# Side-chain changes in a minibinder against ribosomal protein uL24

The target is bacterial large ribosomal subunit protein uL24: MRIRSGDKVLVIAGKEKGKEGTVDRQLTKENRIVVEGVNFITRHVKPRPGVRQSGRIQQEAPIHISNVVLICNKCSKPMKPKIVFLETGARVRSCPKCQEVIDDAR

The starting design is a minibinder of 80 residues: GIVDVFTIDAENARGEILRVQVIIYEEEDDDGDEYYRIKLYYMRDGEIIKSFTVYIPKSASSYSDEKVERIARRRARRVQ

Structure prediction before any mutation:
């Protein structure tokens, strides 16, 4: 099941267990995601042209998708989405708890 | 990689001035499209209390300090 940027997730395993956040981006080929506010690491930024502030920064590092579960954007409950097909034939994600489609119309 | 790091001030909806660390990454997605990924880290008392991510496709435009500051100040209204 594919997680998208903008989805809200709950971390269910690992050192970040219990934290929630919005997916900022996905590393699809690695099955990893970056979640806003989750899994901070310290990184050193070297002084160089174009960078106004150097030194230590914090940023979110990727986590594996097996460590998260989606939070429904309609009912706000953690859930495993179901795949449903619309009358148009489009595959969308649905929340099994509130029965709502959680994907944006595009 | 990181192409810039700087700090600005932004006011939240309660009138509190927050320090915002801006980190600008230049990245490529899995389909080969290049983006600026702009991270906004809102800080209170030396701690990151909220972060937002903004993507700007390089095909659409570059970024400017004015655009980033405008986005950061708008987003500050969502920080409690």
């Amino acid at each position: 099941m594919r997680i998208r940027s903008g989805d809200k997730v709950l971390v269910i395993a690992g050192k970040e267990k219990g934290k929630e956040g919005t997916v900022d981006r996905q590393l699809t080929k690695e099955n990893r995601i970056v979640v806003e506010g989750v899994n901070f690491i310290t990184r050193h930024v070297k002084p160089r042209p174009g960078v106004r502030q150097s030194g230590r920064i914090q940023q979110e590092a990727p986590i594996h998708i097996s460590n998260v579960v989606l939070i429904c954007n309609k009912c706000s409950k953690p859930m495993k989405p179901k795949i449903v097909f619309l009358e148009t034939g489009a595959r969308v994600r649905s929340c099994p708890k509130c029965q709502e489609v959680i994907d944006d119309a595009r | 990689g990181i192409v810039d790091v700087f700090t600005i001030d932004a006011e939240n909806a309660r009138g509190e001035i927050l320090r915002v660390q801006v980190i600008i990454y230049e990245e490529e997605d899995d389909d080969g499209d290049e983006y600026y990924r702009i991270k906004l880290y809102y800080m209170r008392d030396g701690e990151i209390i909220k972060s937002f991510t903004v993507y700007i496709p390089k095909s659409a435009s570059s970024y400017s300090d004015e655009k980033v500051e405008r986005i950061a100040r708008r987003r500050a209204r969502r920080v409690q």

The site spans strands and loops of the target. The binder's first strand lies along a loop bearing target Val45, Val51, Arg52 and Gln53. Its other strands face target Phe40, the stretch from Ile57 to Glu60, and a charged patch of Asp24, Arg25 and Glu36. Every structure and every judgement of binding here is computed, and none is measured.

## Ile2 to Gln

Changing binder Ile2 to Gln is disfavored by the calculation. In the first strand, isoleucine rests against target Arg43 while its backbone hydrogen-bonds to target Arg48. Glutamine keeps the backbone bond but trades the packing for a hydrogen bond to Arg43, which suggests that nonpolar contact is worth more here.

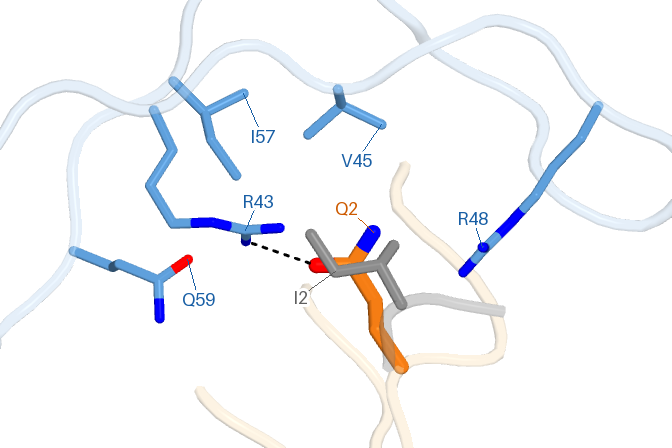
Binder Ile2 to Gln, with the old side chain in gray, the new one in orange, and target residues including Arg43, Val45 and Arg48 in blue. Throughout, dashed lines are the polar contacts of just the one model drawn; the text follows the consensus of the predictions, so the two can differ.

## Asp4 to Thr and Tyr41 to Asn

The mutant combining Asp4 to Thr with Tyr41 to Asn is strongly disfavored. In the starting design, Asp4 forms a salt bridge with target Arg52 and hydrogen-bonds to its backbone. Tyr41, in the third strand, lies against target Phe40, Gln59 and Glu60 and hydrogen-bonds to Glu60. The mutant cannot be placed reliably on the target, and the missing charge, the missing ring or both could be responsible.

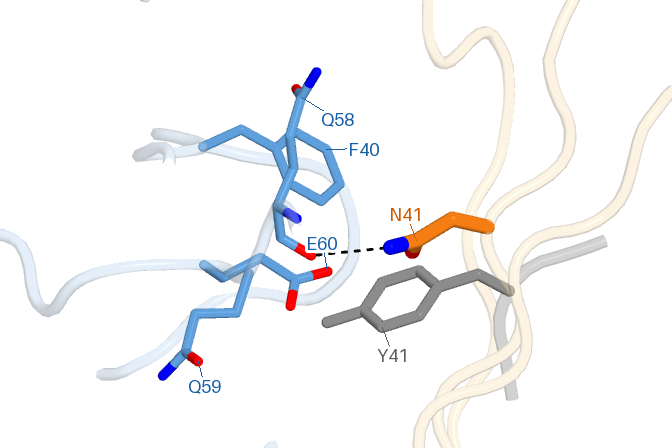
Binder Tyr41 to Asn beside target Phe40, Gln58, Gln59 and Glu60.

## Tyr41 to Lys and Tyr55 to Arg

The calculation disfavors Tyr41 to Lys together with Tyr55 to Arg. Lysine gives up the ring's contacts and meets target Gln58 instead. In the fourth strand, Tyr55 hydrogen-bonds to the side chain and backbone of target Asp24; arginine keeps the backbone bond and forms a salt bridge, but brings positive charge close to target Arg25. Lost aromatic packing and repulsion are both plausible costs.

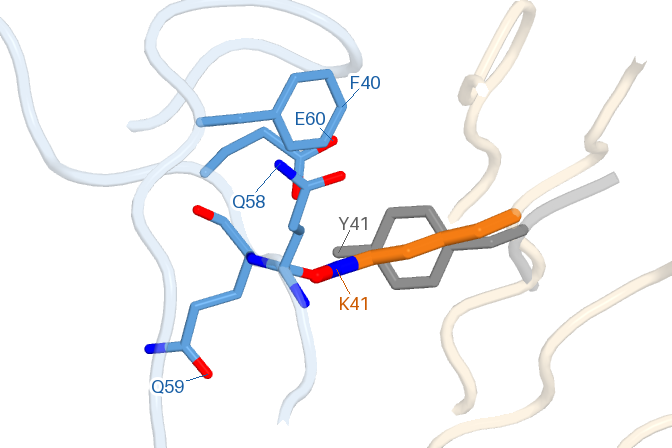
Binder Tyr41 to Lys with target Phe40, Gln58, Gln59 and Glu60.

## Val5 to Tyr and Asp30 to Ile

Val5 to Tyr, paired with Asp30 to Ile, is disfavored. Val5 touches target Val51 and Gln53 and pairs with the Gln53 backbone. Tyrosine retains the Gln53 contacts and reaches target Val45, Ser54 and Ile57, but leaves Val51, while binder Thr7 loses its hydrogen bond to Gln53. The ring may be too bulky, although an effect of position 30, in a loop with no lasting target contact, cannot be excluded.

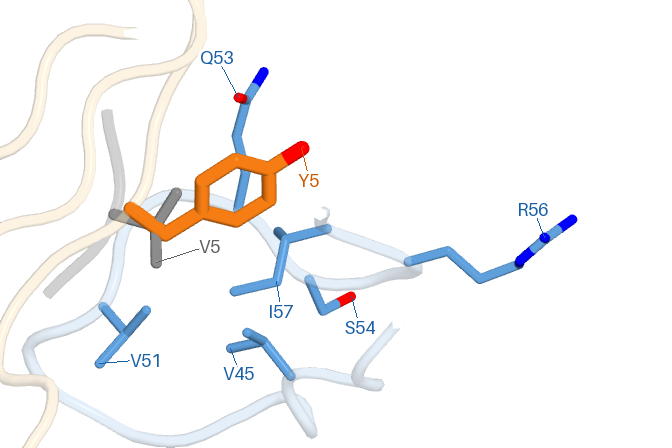
Binder Val5 to Tyr among target Val45, Val51, Gln53, Ser54, Arg56 and Ile57.

## Phe6 to Trp and Ile48 to Gln

With Phe6 to Trp and Ile48 to Gln, the design is disfavored. Position 6 still lies against target Arg52, and position 48, in the fourth strand, against target Phe40, so the contacts offer no clear explanation. A polar amide may simply be a poorer partner for the phenyl ring.

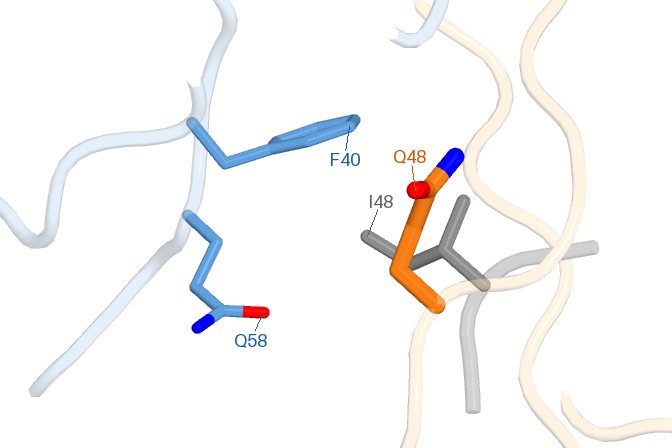
Binder Ile48 to Gln near target Phe40 and Gln58.

## Thr7 to Ser and Ser61 to Gly

The calculation is essentially indifferent to Thr7 to Ser with Ser61 to Gly, and the starting design remains the running best. Serine preserves the hydrogen bond to target Gln53, suggesting that threonine's methyl group is dispensable. Loop position 61 has no persistent contact with the target in either form.

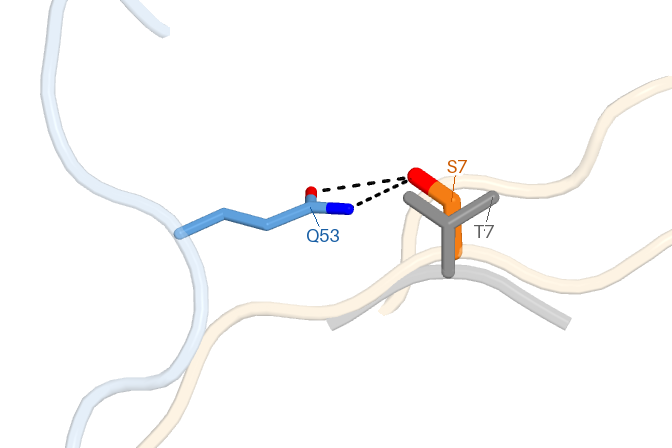
Binder Thr7 to Ser beside target Gln53.

## Val5 to Ile

Val5 to Ile is favored by the calculation, and this mutant becomes the running best. Isoleucine keeps the backbone pairing with target Gln53 and the packing against target Val51 and Gln53, and it also reaches target Val45. One extra carbon appears to fill this nonpolar space without the disturbance that accompanies tyrosine.

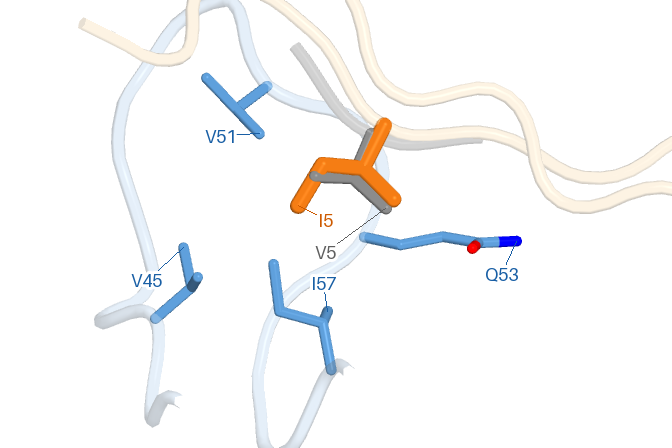
Binder Val5 to Ile among target Val45, Val51, Gln53 and Ile57.

## Asp4 to Tyr and Glu27 to Tyr

Introducing Asp4 to Tyr and Glu27 to Tyr is heavily disfavored. Each removes an acid that pairs with a target arginine: Asp4 with Arg52, and Glu27, in the second strand, with Arg25. No dependable bound arrangement emerges. Lost charge pairing or added bulk may be the cause, and the two changes cannot be separated.

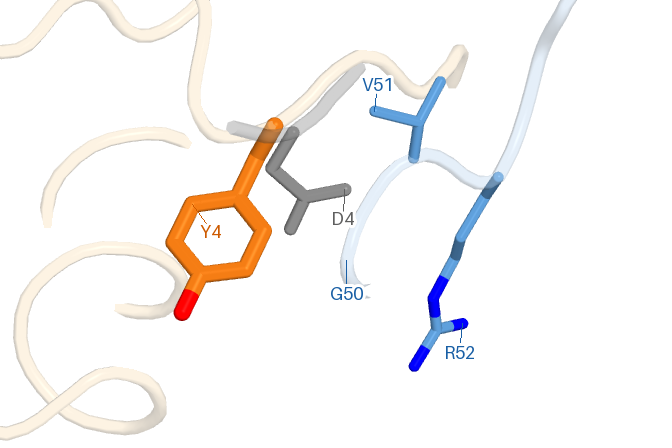
Binder Asp4 to Tyr beside target Gly50, Val51 and Arg52.

## Asp4 to Glu

On its own, Asp4 to Glu is strongly disfavored. Glutamate keeps the salt bridge with target Arg52 but loses the hydrogen bond to its backbone. Other contacts shift too, with binder Ile2 leaving target Arg43 and binder Ile23 leaving target Ile57. Charge alone therefore seems insufficient; the shorter aspartate probably holds its carboxylate where it can engage both parts of Arg52.

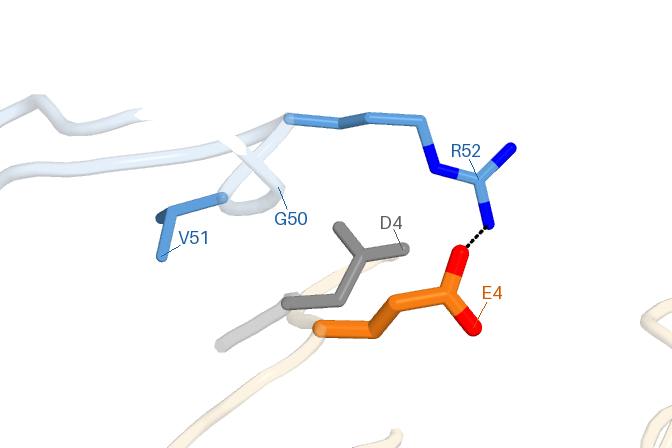
Binder Asp4 to Glu with target Gly50, Val51 and Arg52.

## Ile5 to Gly and Ser51 to Arg

The calculation disfavors Ile5 to Gly with Ser51 to Arg by a wide margin, and yields no trustworthy complex. Glycine removes the side chain that fits against the target loop, and may loosen the first strand. In the fourth strand, a long arginine replaces a small serine that hydrogen-bonds to target Glu60 and the Gly37 backbone. Either a cavity or crowding could account for the result.

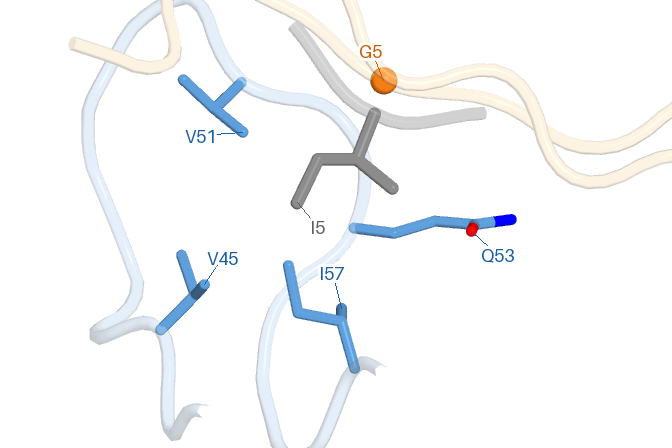
Binder Ile5 to Gly, laid onto the earlier design's pose, with target Val45, Val51, Gln53 and Ile57.

## Tyr41 to Glu

The single change Tyr41 to Glu is strongly disfavored. In the running best, the tyrosine lies against target Phe40 and Glu60 and hydrogen-bonds to the latter; with glutamate, the binder's placement becomes uncertain. The likely reason is that the change both removes the ring and puts a negative charge opposite Glu60.

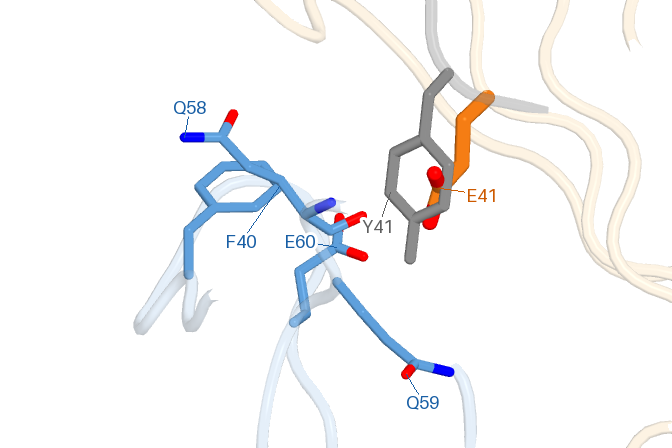
Binder Tyr41 to Glu near target Phe40, Gln58, Gln59 and Glu60.

## Tyr25 to Glu and Ser51 to Val

Tyr25 to Glu with Ser51 to Val is favored, and both changes join Ile5 in the running best. In the second strand, position 25 exchanges a hydrogen bond to target Gln59 for a salt bridge with target Arg43. Binder Val51 gives up serine's hydrogen bonds and settles against target Glu36 and Gly37. Binder Ile5 also reaches target Ile57, while salt bridges from binder Glu27 to target Arg25 and from binder Arg37 to target Asp24 disappear. The new charge pair and valine's suitability for a strand may both contribute, but neither change is tested alone.

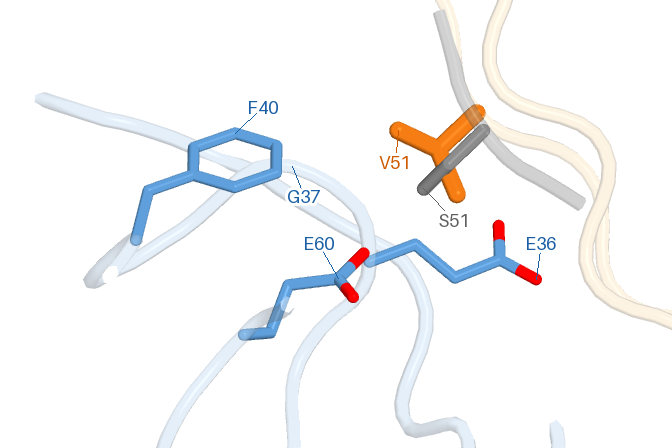
Binder Ser51 to Val with target Glu36, Gly37, Phe40 and Glu60.

## Thr7 to Ser and Met43 to Arg

The calculation favors Thr7 to Ser combined with Met43 to Arg, and both are carried forward. Serine again holds the hydrogen bond to target Gln53. In the third strand, binder Met43 has no stable target contact, whereas arginine grazes target Gln58, and binder Glu25 gains a hydrogen bond to target Gln59. The earlier neutral mutant containing Ser7 hints that arginine matters, but it differs at other positions and cannot settle the question.

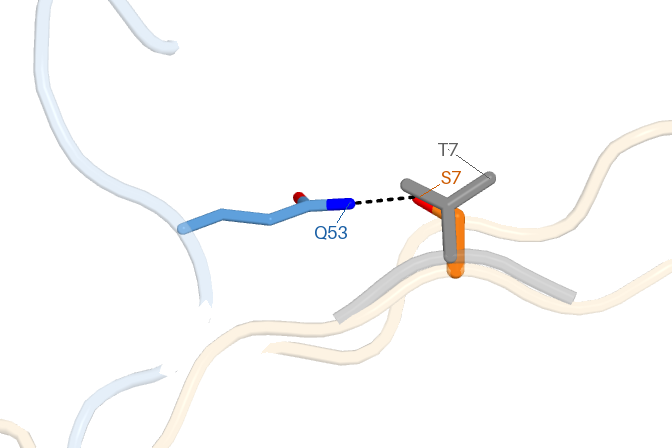
Binder Thr7 to Ser next to target Gln53.

## Arg43 to Lys and Ile48 to Glu

Changing binder Arg43 to Lys and Ile48 to Glu gives a disfavored mutant. Lysine loses the faint contact with target Gln58, while glutamate stays against target Phe40 and also touches Gln58. As with glutamine at position 48, a polar group may suit Phe40 poorly, although both observations involve a second change.

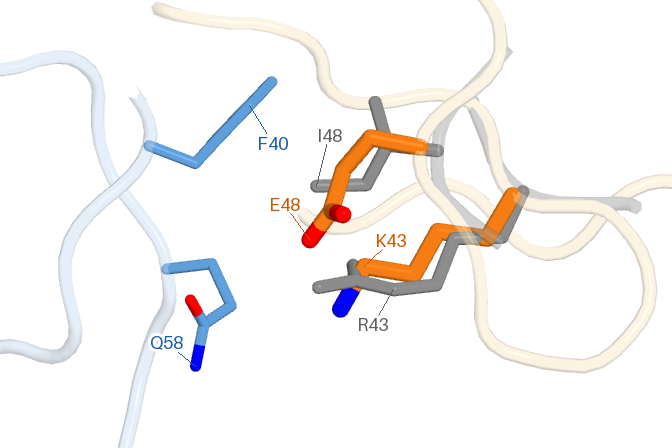
Binder Ile48 to Glu and Arg43 to Lys near target Phe40 and Gln58.

## Lys39 to Arg and Tyr41 to Val

Lys39 to Arg and Tyr41 to Val are together heavily disfavored. Lys39, in the third strand, bridges target Asp24 and Glu60; arginine keeps only the Glu60 bridge and bonds to the backbone of target Gln58. Valine maintains none of tyrosine's contacts with target Phe40, Gln59 and Glu60. Binder Glu27 and Arg37 regain their salt bridges, which apparently cannot offset the losses around Glu60.

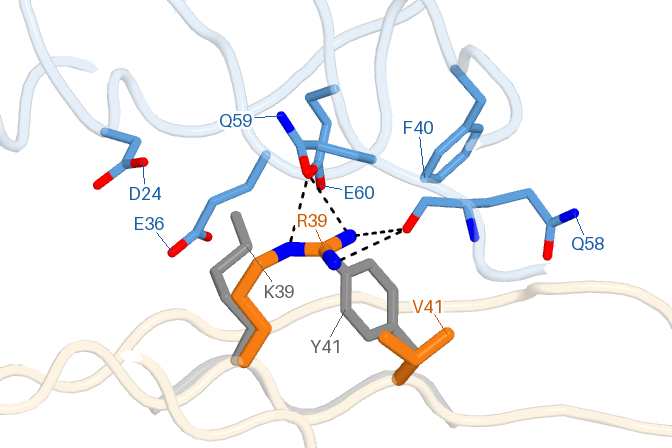
Binder Lys39 to Arg and Tyr41 to Val with target residues including Asp24, Phe40, Gln58 and Glu60.

## Arg43 to Leu and Phe52 to Arg

The calculation strongly disfavors binder Arg43 to Leu with Phe52 to Arg. Leucine loses the light touch on target Gln58, and position 52 only brushes target Glu36 before and after. Binder Glu25 loses its bond to target Gln59, and binder Thr53 its packing against target Asp24. These modest differences hardly explain so large an effect; Phe52 might instead support the binder's own fold.

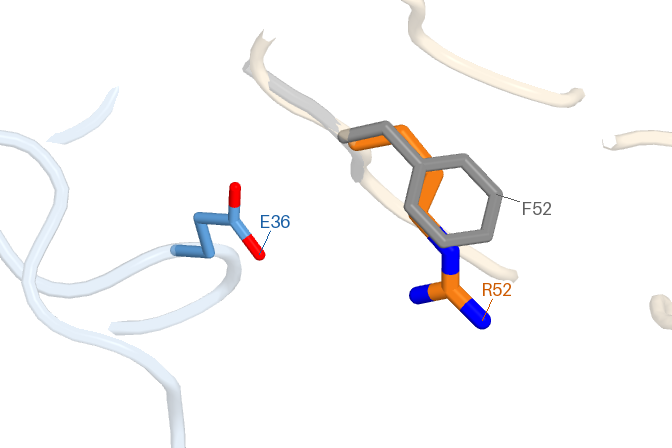
Binder Phe52 to Arg beside target Glu36.

## Asp4 to Glu and Asp65 to Trp

The mutant carrying Asp4 to Glu and Asp65 to Trp is disfavored by a large margin. Glutamate again keeps the salt bridge to target Arg52 without the backbone hydrogen bond. Asp65, in the binder's helix, also pairs with Arg52, which tryptophan scarcely reaches. Since Asp4 to Glu is already costly alone, tryptophan's share is unclear.

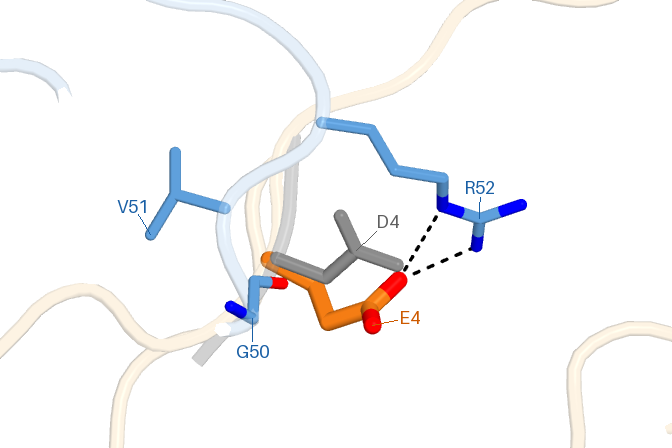
Binder Asp4 to Glu alongside target Gly50, Val51 and Arg52.

## Tyr55 to Phe

Tyr55 to Phe is disfavored by the calculation. Without its hydroxyl, the ring loses the hydrogen bond to target Asp24 and makes only marginal contact. Binder Glu25 and Tyr41 also lose their bonds to target Gln59, though binder Arg37 gains a salt bridge to Asp24. The hydroxyl probably helps anchor this edge of the sheet.

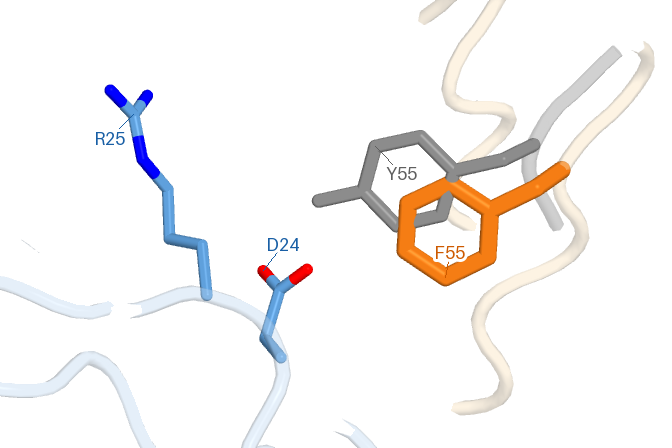
Binder Tyr55 to Phe with target Asp24 and Arg25.

## The resulting design

The best design overall carries Val5 to Ile, Thr7 to Ser, Tyr25 to Glu, Met43 to Arg and Ser51 to Val: GIVDIFSIDAENARGEILRVQVIIEEEEDDDGDEYYRIKLYYRRDGEIIKVFTVYIPKSASSYSDEKVERIARRRARRVQ

It is strongly favored over the starting design, and its interface is predicted with confidence.

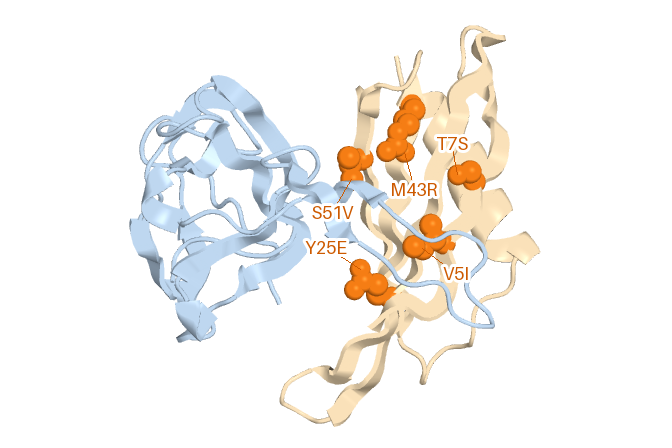
The whole final complex, with the target in pale blue, the binder in pale orange and the side chains that differ from the start as orange spheres.

## What the predictions favor against uL24

Along the target loop, the predictions favor a first strand with closely fitted side chains. Binder position 4 calls for aspartate, which engages both the charge and the backbone of target Arg52, with binder Asp65 alongside. Isoleucine is preferred at positions 2 and 5, against target Val45 and Val51, and a small hydroxyl side chain at position 7 serves target Gln53.

Across the sheet, they favor binder Tyr41 against target Phe40, Gln59 and Glu60, and the hydroxyl of binder Tyr55 at target Asp24. Evidence from paired changes more tentatively supports binder Lys39 between target Asp24 and Glu60, binder Glu25 opposite target Arg43, binder Ile48 on target Phe40, and binder Val51 against target Glu36 and Gly37, along with the binder's Arg43 and Phe52.

The changes most clearly to avoid are replacing binder Asp4, even with glutamate, and removing the ring of Tyr41. Mutants with polar residues at positions 2 or 48, or with glycine or tyrosine at position 5, are also disfavored. Predicted binding appears to depend more on the length and chemistry of each side chain than on simply adding contacts.